# Designing a minibinder for an HTH luxR-type domain-containing protein

Target sequence: MGKGRIEFRVSPNGIVYYQEDDSEEKRLTRFDHQIVDYIMSSIKNLFPGAYARLATLYKTGTTSPVIKDKEDFNVVQRFIRCNFGEHDMLTVDIDADIINFEEVKCPLRGICKDENIICKPQSVYKLSLAEKEVARLYLRGYTYTDIASVLGKSPQTIKVQLDSIKNKVGAKNCREIIKVMRVRNL

Starting binder: GLLARLVEIGRLKITNPAKSRELADKLTSKEKDMYEDIQDVVVDAIEEEEKRGMTNIATDLELVGSNLIITLKANGRTVIHIVRISPDFRRRR

Predicted structure:
Amino acid sequence: MGKGRIEFRVSPNGIVYYQEDDSEEKRLTRFDHQIVDYIMSSIKNLFPGAYARLATLYKTGTTSPVIKDKEDFNVVQRFIRCNFGEHDMLTVDIDADIINFEEVKCPLRGICKDENIICKPQSVYKLSLAEKEVARLYLRGYTYTDIASVLGKSPQTIKVQLDSIKNKVGAKNCREIIKVMRVRNL
Amino acid sequence: GLLARLVEIGRLKITNPAKSRELADKLTSKEKDMYEDIQDVVVDAIEEEEKRGMTNIATDLELVGSNLIITLKANGRTVIHIVRISPDFRRRR
């Protein structure tokens, strides 16, 4: 699975459609097992707080594989609707195992109990807001001195923040951050 | 035919889940719509019996003519649901 490109679209009625690479757009069903399993695994591994809430909402501990398919799909469908459901031009939501987030126009913004839990979820990396900005610039190819200039901080501060990011994403050195970080624009 | 193949894929979900998932994944969009309708009938049957107190339900499926036979077993009890399906069978979406 995780080598291709997937783009999602959500209809006004909440139906999820997907397009893999150059193939035709299809309605996502609970029987698209490769996609459902891939997204489920990604939620569990990268967004544990989101998974915990989604499991509370949709999973009953059933022993029925028929019911389990439905429950797993409800988890995945909800996550997609909340994080990839923009109806504008198609954008690549998943590319070569990298997950690109975008802000979804949700009518419940500001009143939803699950705001910033299921949508815009905290990743397993737990980067601070300052660290996210440094990571974003670093992944675009800026040196730590360039980042310092752009952000109005000392180069030593940026160097410390890059080291923290490296440790939080599990990279061997700062140059390896781009290779291991799967979550973008969050 | 197509209905028999789809029911067999559903039956395999119980006995050989890996093969069932592989076969379901390869269905065309139209075939997946029909498979979903069949599977929703099975879901309805299971949920109905859960509301009546059955737990840990084991499911078996068989197509006899145009009749889908759904056998639900739990704790020594057996309940059978029979639903007519045909080539033009559709459940409301």
């Amino acid at each position: 699975m995780g080598k291709g490109r997937i783009e999602f679209r959500v209809s006004p009625n909440g139906i999820v459609y997907y397009q893999e690479d150059d193939s035709e757009e299809k309605r996502l069903t609970r029987f698209d097992h490769q996609i459902v399993d891939y997204i489920m695994s990604s939620i569990k591994n990268l967004f544990p707080g989101a998974y915990a809430r989604l499991a509370t909402l949709y999973k009953t501990g059933t022993t029925s594989p028929v019911i389990k398919d439905k429950e797993d799909f409800n988890v995945v469908q909800r996550f997609i609707r909340c994080n990839f459901g923009e109806h504008d031009m198609l954008t690549v939501d998943i590319d070569a195992d990298i997950i690109n987030f975008e802000e979804v126009k949700c009518p419940l913004r500001g009143i939803c109990k699950d705001e910033n839990i299921i949508c815009k979820p905290q990743s397993v990396y737990k980067l601070s807001l300052a660290e996210k900005e440094v990571a974003r610039l670093y992944l675009r190819g800026y040196t730590y001195t360039d980042i310092a200039s752009v952000l109005g901080k000392s180069p030593q501060t940026i160097k410390v923040q890059l080291d923290s990011i490296k440790n939080k994403v599990g990279a061997k050195n700062c140059r390896e951050i781009i290779k291991v970080m799967r979550v973008r624009n969050l | 035919g197509l209905l028999a193949r789809l029911v067999e894929i559903g039956r395999l979900k119980i006995t050989n889940p890996a093969k069932s998932r592989e076969l379901a994944d390869k269905l065309t969009s139209k075939e997946k719509d029909m498979y979903e309708d069949i599977q929703d009938v099975v879901v309805d049957a299971i949920e109905e019996e859960e509301k009546r107190g059955m737990t840990n339900i084991a499911t078996d499926l068989e197509l006899v003519g145009s009749n889908l036979i759904i056998t639900l077993k739990a704790n020594g009890r057996t309940v059978i649901h029979i639903v007519r399906i045909s080539p033009d069978f559709r459940r409301r979406r």

The structures and binding effects described here, however plausible, are computed rather than measured.

## Around target Lys70 and His33

Binder Glu47, on helix 3, forms a salt bridge with target Lys70. Does Glu47Lys weaken or strengthen binding?

Result: Predicted binding weakens greatly, and no reliable complex emerges. The mutation probably turns attraction to Lys70 into repulsion. The starting design remains the incumbent, which each round modifies and only a better variant replaces.

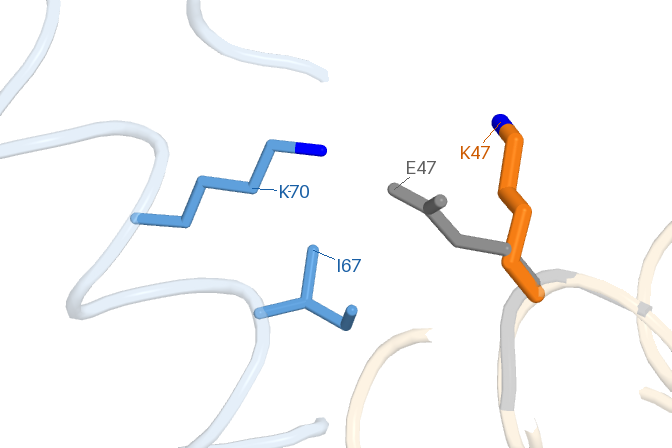
Glu47Lys overlaid on the incumbent's pose near target Ile67 and Lys70, with the old side chain gray, the new one orange and target residues blue. In every panel, a dashed line is a polar contact in that particular model; a bond that most other predictions lack is treated as absent in the text.

Binder Asp25, on helix 2, hydrogen-bonds to the backbone of target His33 and lies near the like-charged target Asp32. Is Asp25Pro enhancing, neutral or detrimental?

Result: Roughly neutral for predicted affinity, so Asp25 stays. Proline rests against His33, and relief from repulsion may offset the lost hydrogen bond.

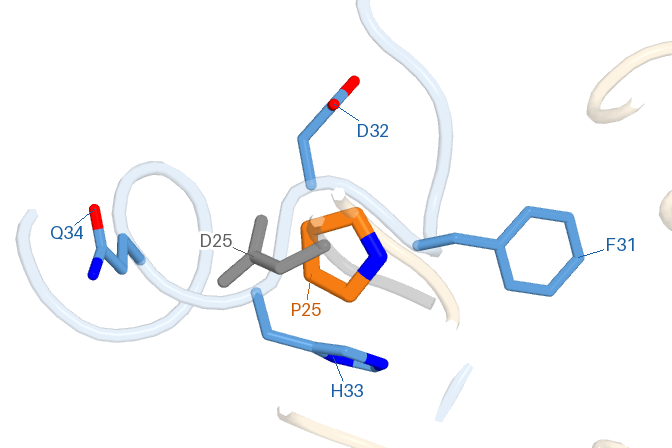
Asp25Pro beside target Asp32 and His33.

Return to binder Glu47 and its partner, target Lys70. What does Glu47Asn do to binding strength?

Result: Computed binding strength decreases. Asparagine loses the salt bridge and only grazes target Ile67. Removing the charge costs less than reversing it, presumably because no repulsion is added.

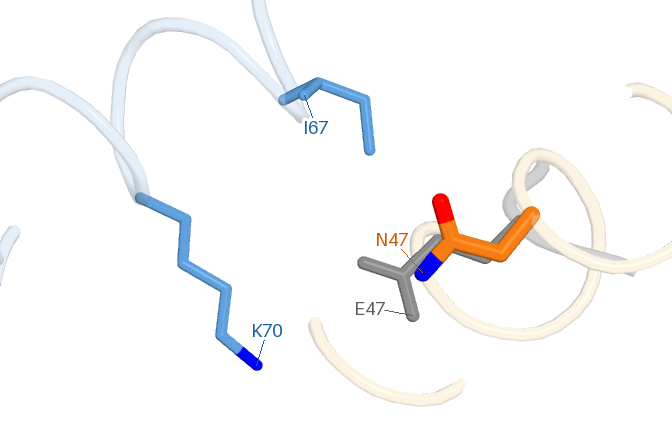
Glu47Asn beside target Ile67 and Lys70.

## Along the target's Lys26–Asp32 loop

Binder Asp40, on helix 3, pairs with target Arg30. How would a binder carrying Asp40Ser fare against the incumbent?

Result: It is predicted to fare far worse, with no dependable placement on the target. A short, neutral serine probably cannot replace that salt bridge.

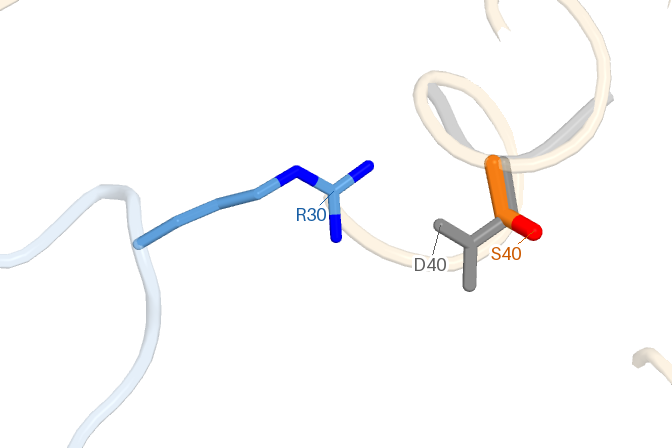
Asp40Ser overlaid on the incumbent's pose near target Arg30.

Binder Ser29, on helix 3, makes only glancing contact with target Lys26. Does Ser29Asp weaken or strengthen binding?

Result: Neither; predicted binding is about steady, and Ser29 stays. Aspartate does lie against Lys26 and form a salt bridge, but the cost of shedding water may cancel the gain.

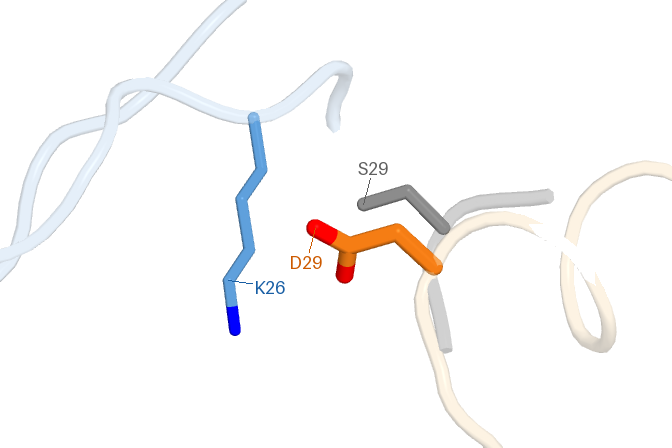
Ser29Asp beside target Lys26.

Binder Lys32, also on helix 3, forms a salt bridge with target Asp32. Is Lys32His enhancing, neutral or detrimental?

Result: Strongly detrimental in the prediction, which yields no convincing complex. Histidine is shorter and mostly uncharged at neutral pH, so it likely makes a poor partner for the aspartate.

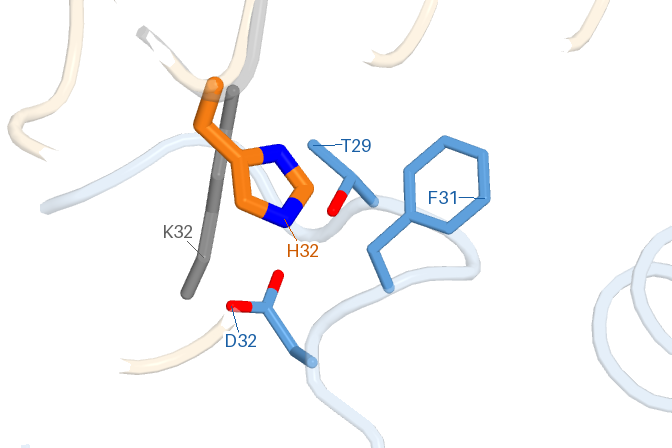
Lys32His overlaid on the incumbent's pose near target Thr29, Phe31 and Asp32.

Binder Ala24, on helix 2, just brushes target Phe31 and His33. How does Ala24Gly affect binding strength?

Result: Predicted strength falls sharply, and the bound arrangement becomes uncertain. Such faint contacts do not explain the loss, though flexible glycine may destabilize the helix.

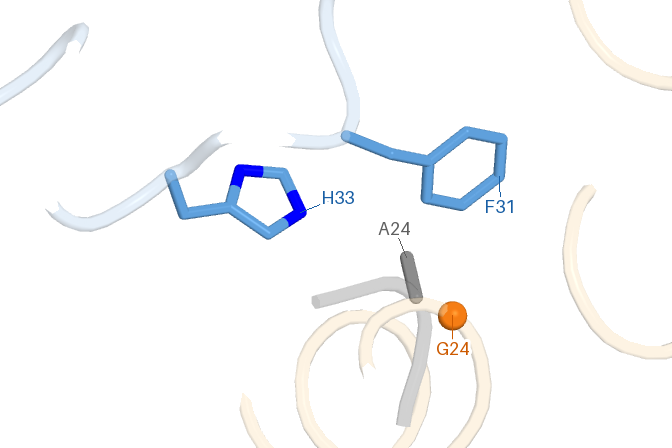
Ala24Gly beside target Phe31 and His33.

## The faces of binder helices 2 and 3

Binder Val43, on helix 3, sits against target Ile67. How would Val43Ile compare with the incumbent?

Result: It is expected to bind better and becomes the incumbent. Ile43 reaches target Val66, Ile67 and Lys70, and binder Gln39 also meets Val66. Fuller nonpolar packing apparently outweighs the losses: binder Val42 and Ile46 leave Val66, and binder Glu47 no longer bridges to Lys70.

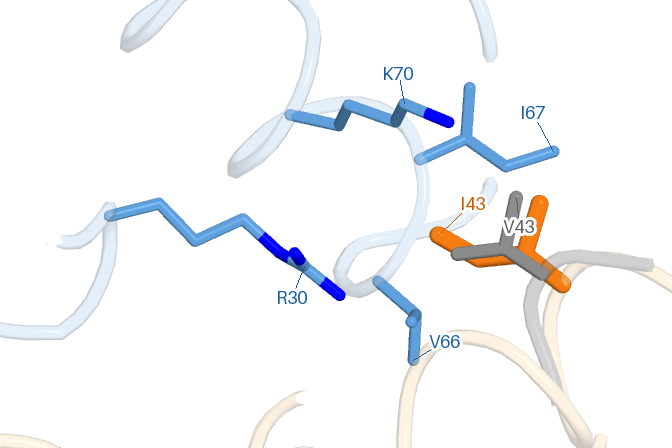
Val43Ile beside target Val66, Ile67 and Lys70.

Binder Arg21, on helix 2, lies against target His33, hydrogen-bonds to it, and forms salt bridges with target Asp37 and Asp69. Does Arg21Lys weaken or strengthen binding?

Result: Modelled binding weakens greatly, leaving no trustworthy pose. Positive charge alone seems insufficient; arginine's reach and branched, hydrogen-bonding tip probably matter.

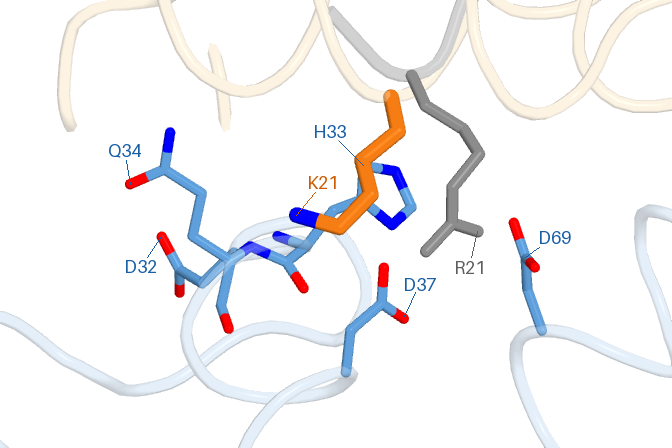
Arg21Lys overlaid on the incumbent's pose near target His33, Asp37 and Asp69.

Binder Tyr35, on helix 3, leans on target Phe31. Is Tyr35Leu enhancing, neutral or detrimental?

Result: Enhancing for predicted affinity, so Leu35 joins Ile43 in the incumbent. Leucine keeps the Phe31 contact. Binder Asp25, Ser29 and Lys32 gain interactions with target His33, Lys26 and Thr29, respectively, although binder Arg21 loses its hydrogen bond to His33 and binder Lys13 leaves target Val66. The smaller side chain may let the binder settle closer to the loop.

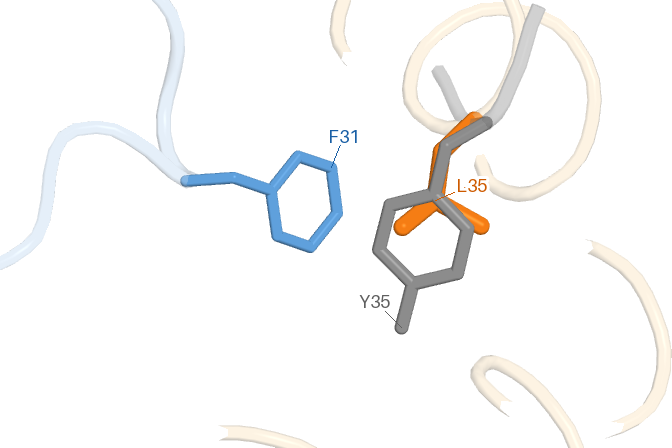
Tyr35Leu beside target Phe31.

## Opposite target Arg30 and Asp37

In this round's incumbent, binder Asp40 bridges to both target Arg30 and Lys70. What does Asp40Glu do to binding strength?

Result: Computed strength drops steeply. Glutamate keeps both bridges and adds packing against Lys70, but binder Ser29 and Glu36 lose contacts with the target loop. The extra length may nudge that loop away, so both size and charge appear to count here.

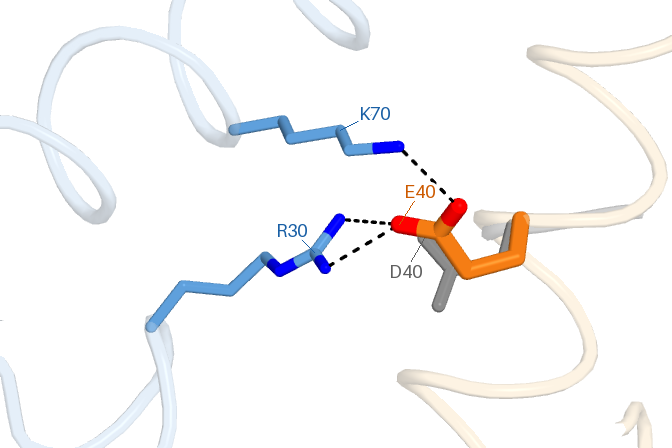
Asp40Glu beside target Arg30 and Lys70.

Binder Arg21 now touches target His33 and pairs with target Asp37. How would Arg21Leu fare against the incumbent?

Result: Worse, by prediction. Leucine preserves the His33 contact, but the salt bridge disappears, as does binder Asp25's hydrogen bond to His33. These polar losses probably explain the decline.

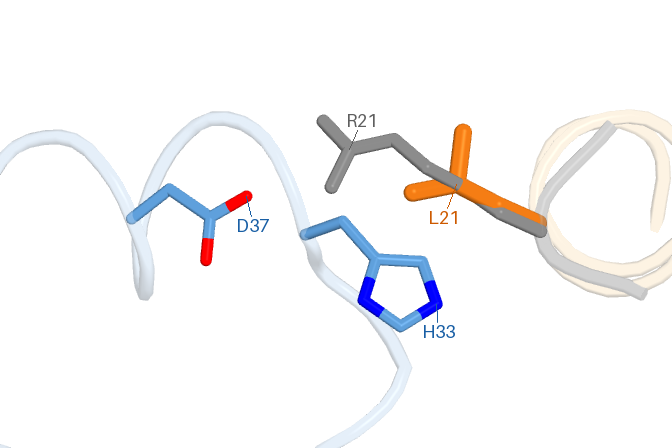
Arg21Leu beside target His33 and Asp37.

With binder Arg21 still engaging target His33 and Asp37, does Arg21Ile weaken or strengthen binding?

Result: Predicted binding weakens. Isoleucine touches His33, while binder Lys13 and Ala24 gain packing against target Asp69 and Phe31, respectively. Neither nonpolar bulk nor lysine's charge seems to replace arginine's particular fit to Asp37.

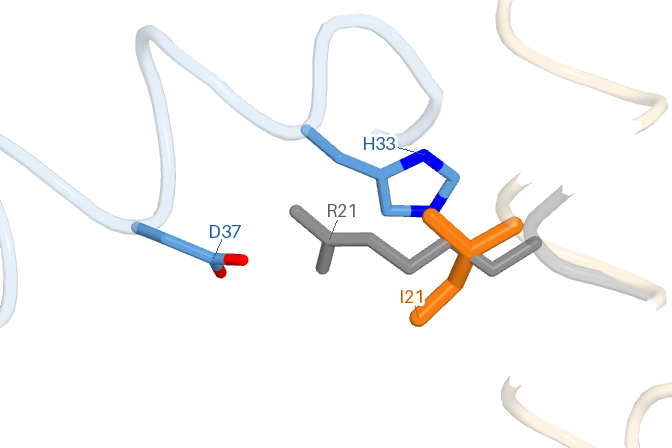
Arg21Ile beside target His33 and Asp37.

## Near target Pro65 and Arg27

Binder Ile14, on helix 1, scarcely reaches target Pro65. Is Ile14Phe enhancing, neutral or detrimental?

Result: Enhancing for computed affinity, and Phe14 enters the incumbent. Its ring covers target Pro65 and Val66, plausibly burying more nonpolar surface. Meanwhile, binder Gln39 gains a hydrogen bond to target Asp69, and binder Asp40 gives up its bridge to target Lys70.

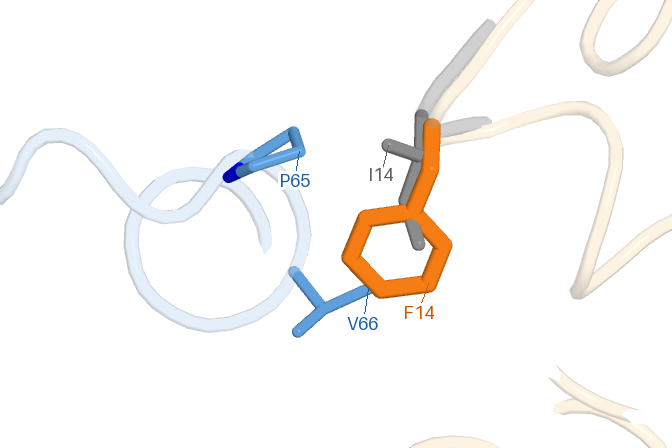
Ile14Phe beside target Pro65 and Val66.

Binder Glu36, on helix 3, bridges to target Arg27 and Arg30, lies along target Thr29 through Phe31, and hydrogen-bonds to the Arg30 backbone. How does Glu36Val affect binding strength?

Result: Predicted strength decreases greatly, with no credible bound structure, so Glu36 stays. The likely cause is that valine can form neither salt bridges nor a side-chain hydrogen bond.

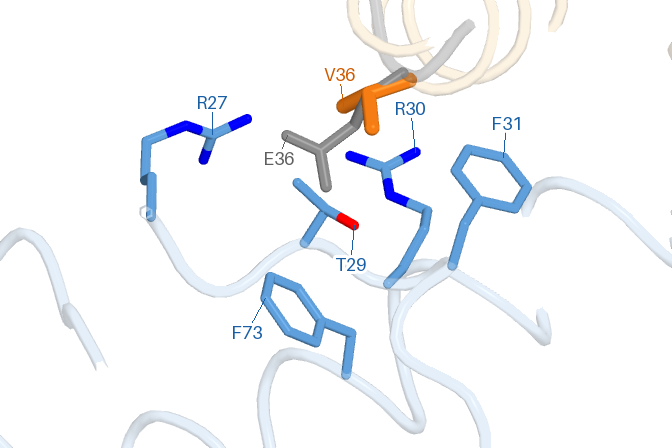
Glu36Val overlaid on the incumbent's pose near target Arg27, Thr29, Arg30 and Phe31.

## The whole interface

The best design carries Ile14Phe, Tyr35Leu and Val43Ile. Its modelled interface is confident, and it is predicted to bind far better than the start.

Final binder: GLLARLVEIGRLKFTNPAKSRELADKLTSKEKDMLEDIQDVVIDAIEEEEKRGMTNIATDLELVGSNLIITLKANGRTVIHIVRISPDFRRRR

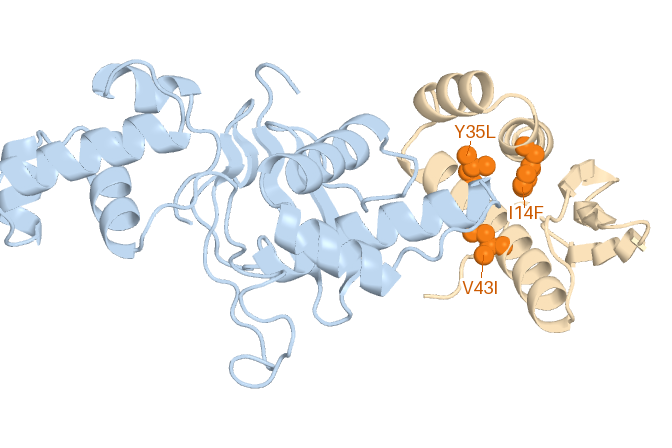
The final complex, with the target pale blue, the binder pale orange and side chains that differ from the start as orange spheres.

What, then, does this target want? The predictions favor well-fitted nonpolar side chains on the binder: phenylalanine at 14 over target Pro65 and Val66, leucine at 35 against target Phe31, and isoleucine at 43 against target Val66 and Ile67.

They also favor precise charge partners: binder Arg21 for target Asp37, binder Lys32 for target Asp32, binder Glu36 for target Arg27 and Arg30, and binder Asp40 for Arg30. Glutamate is preferred at binder position 47 in the starting design, although its bridge is absent from the final model. Positions 25 and 29 tolerate the mutations tried.

The predictions argue against removing or reversing those charges, against glycine at binder position 24, and against treating like charges as interchangeable, as with lysine at 21 or glutamate at 40.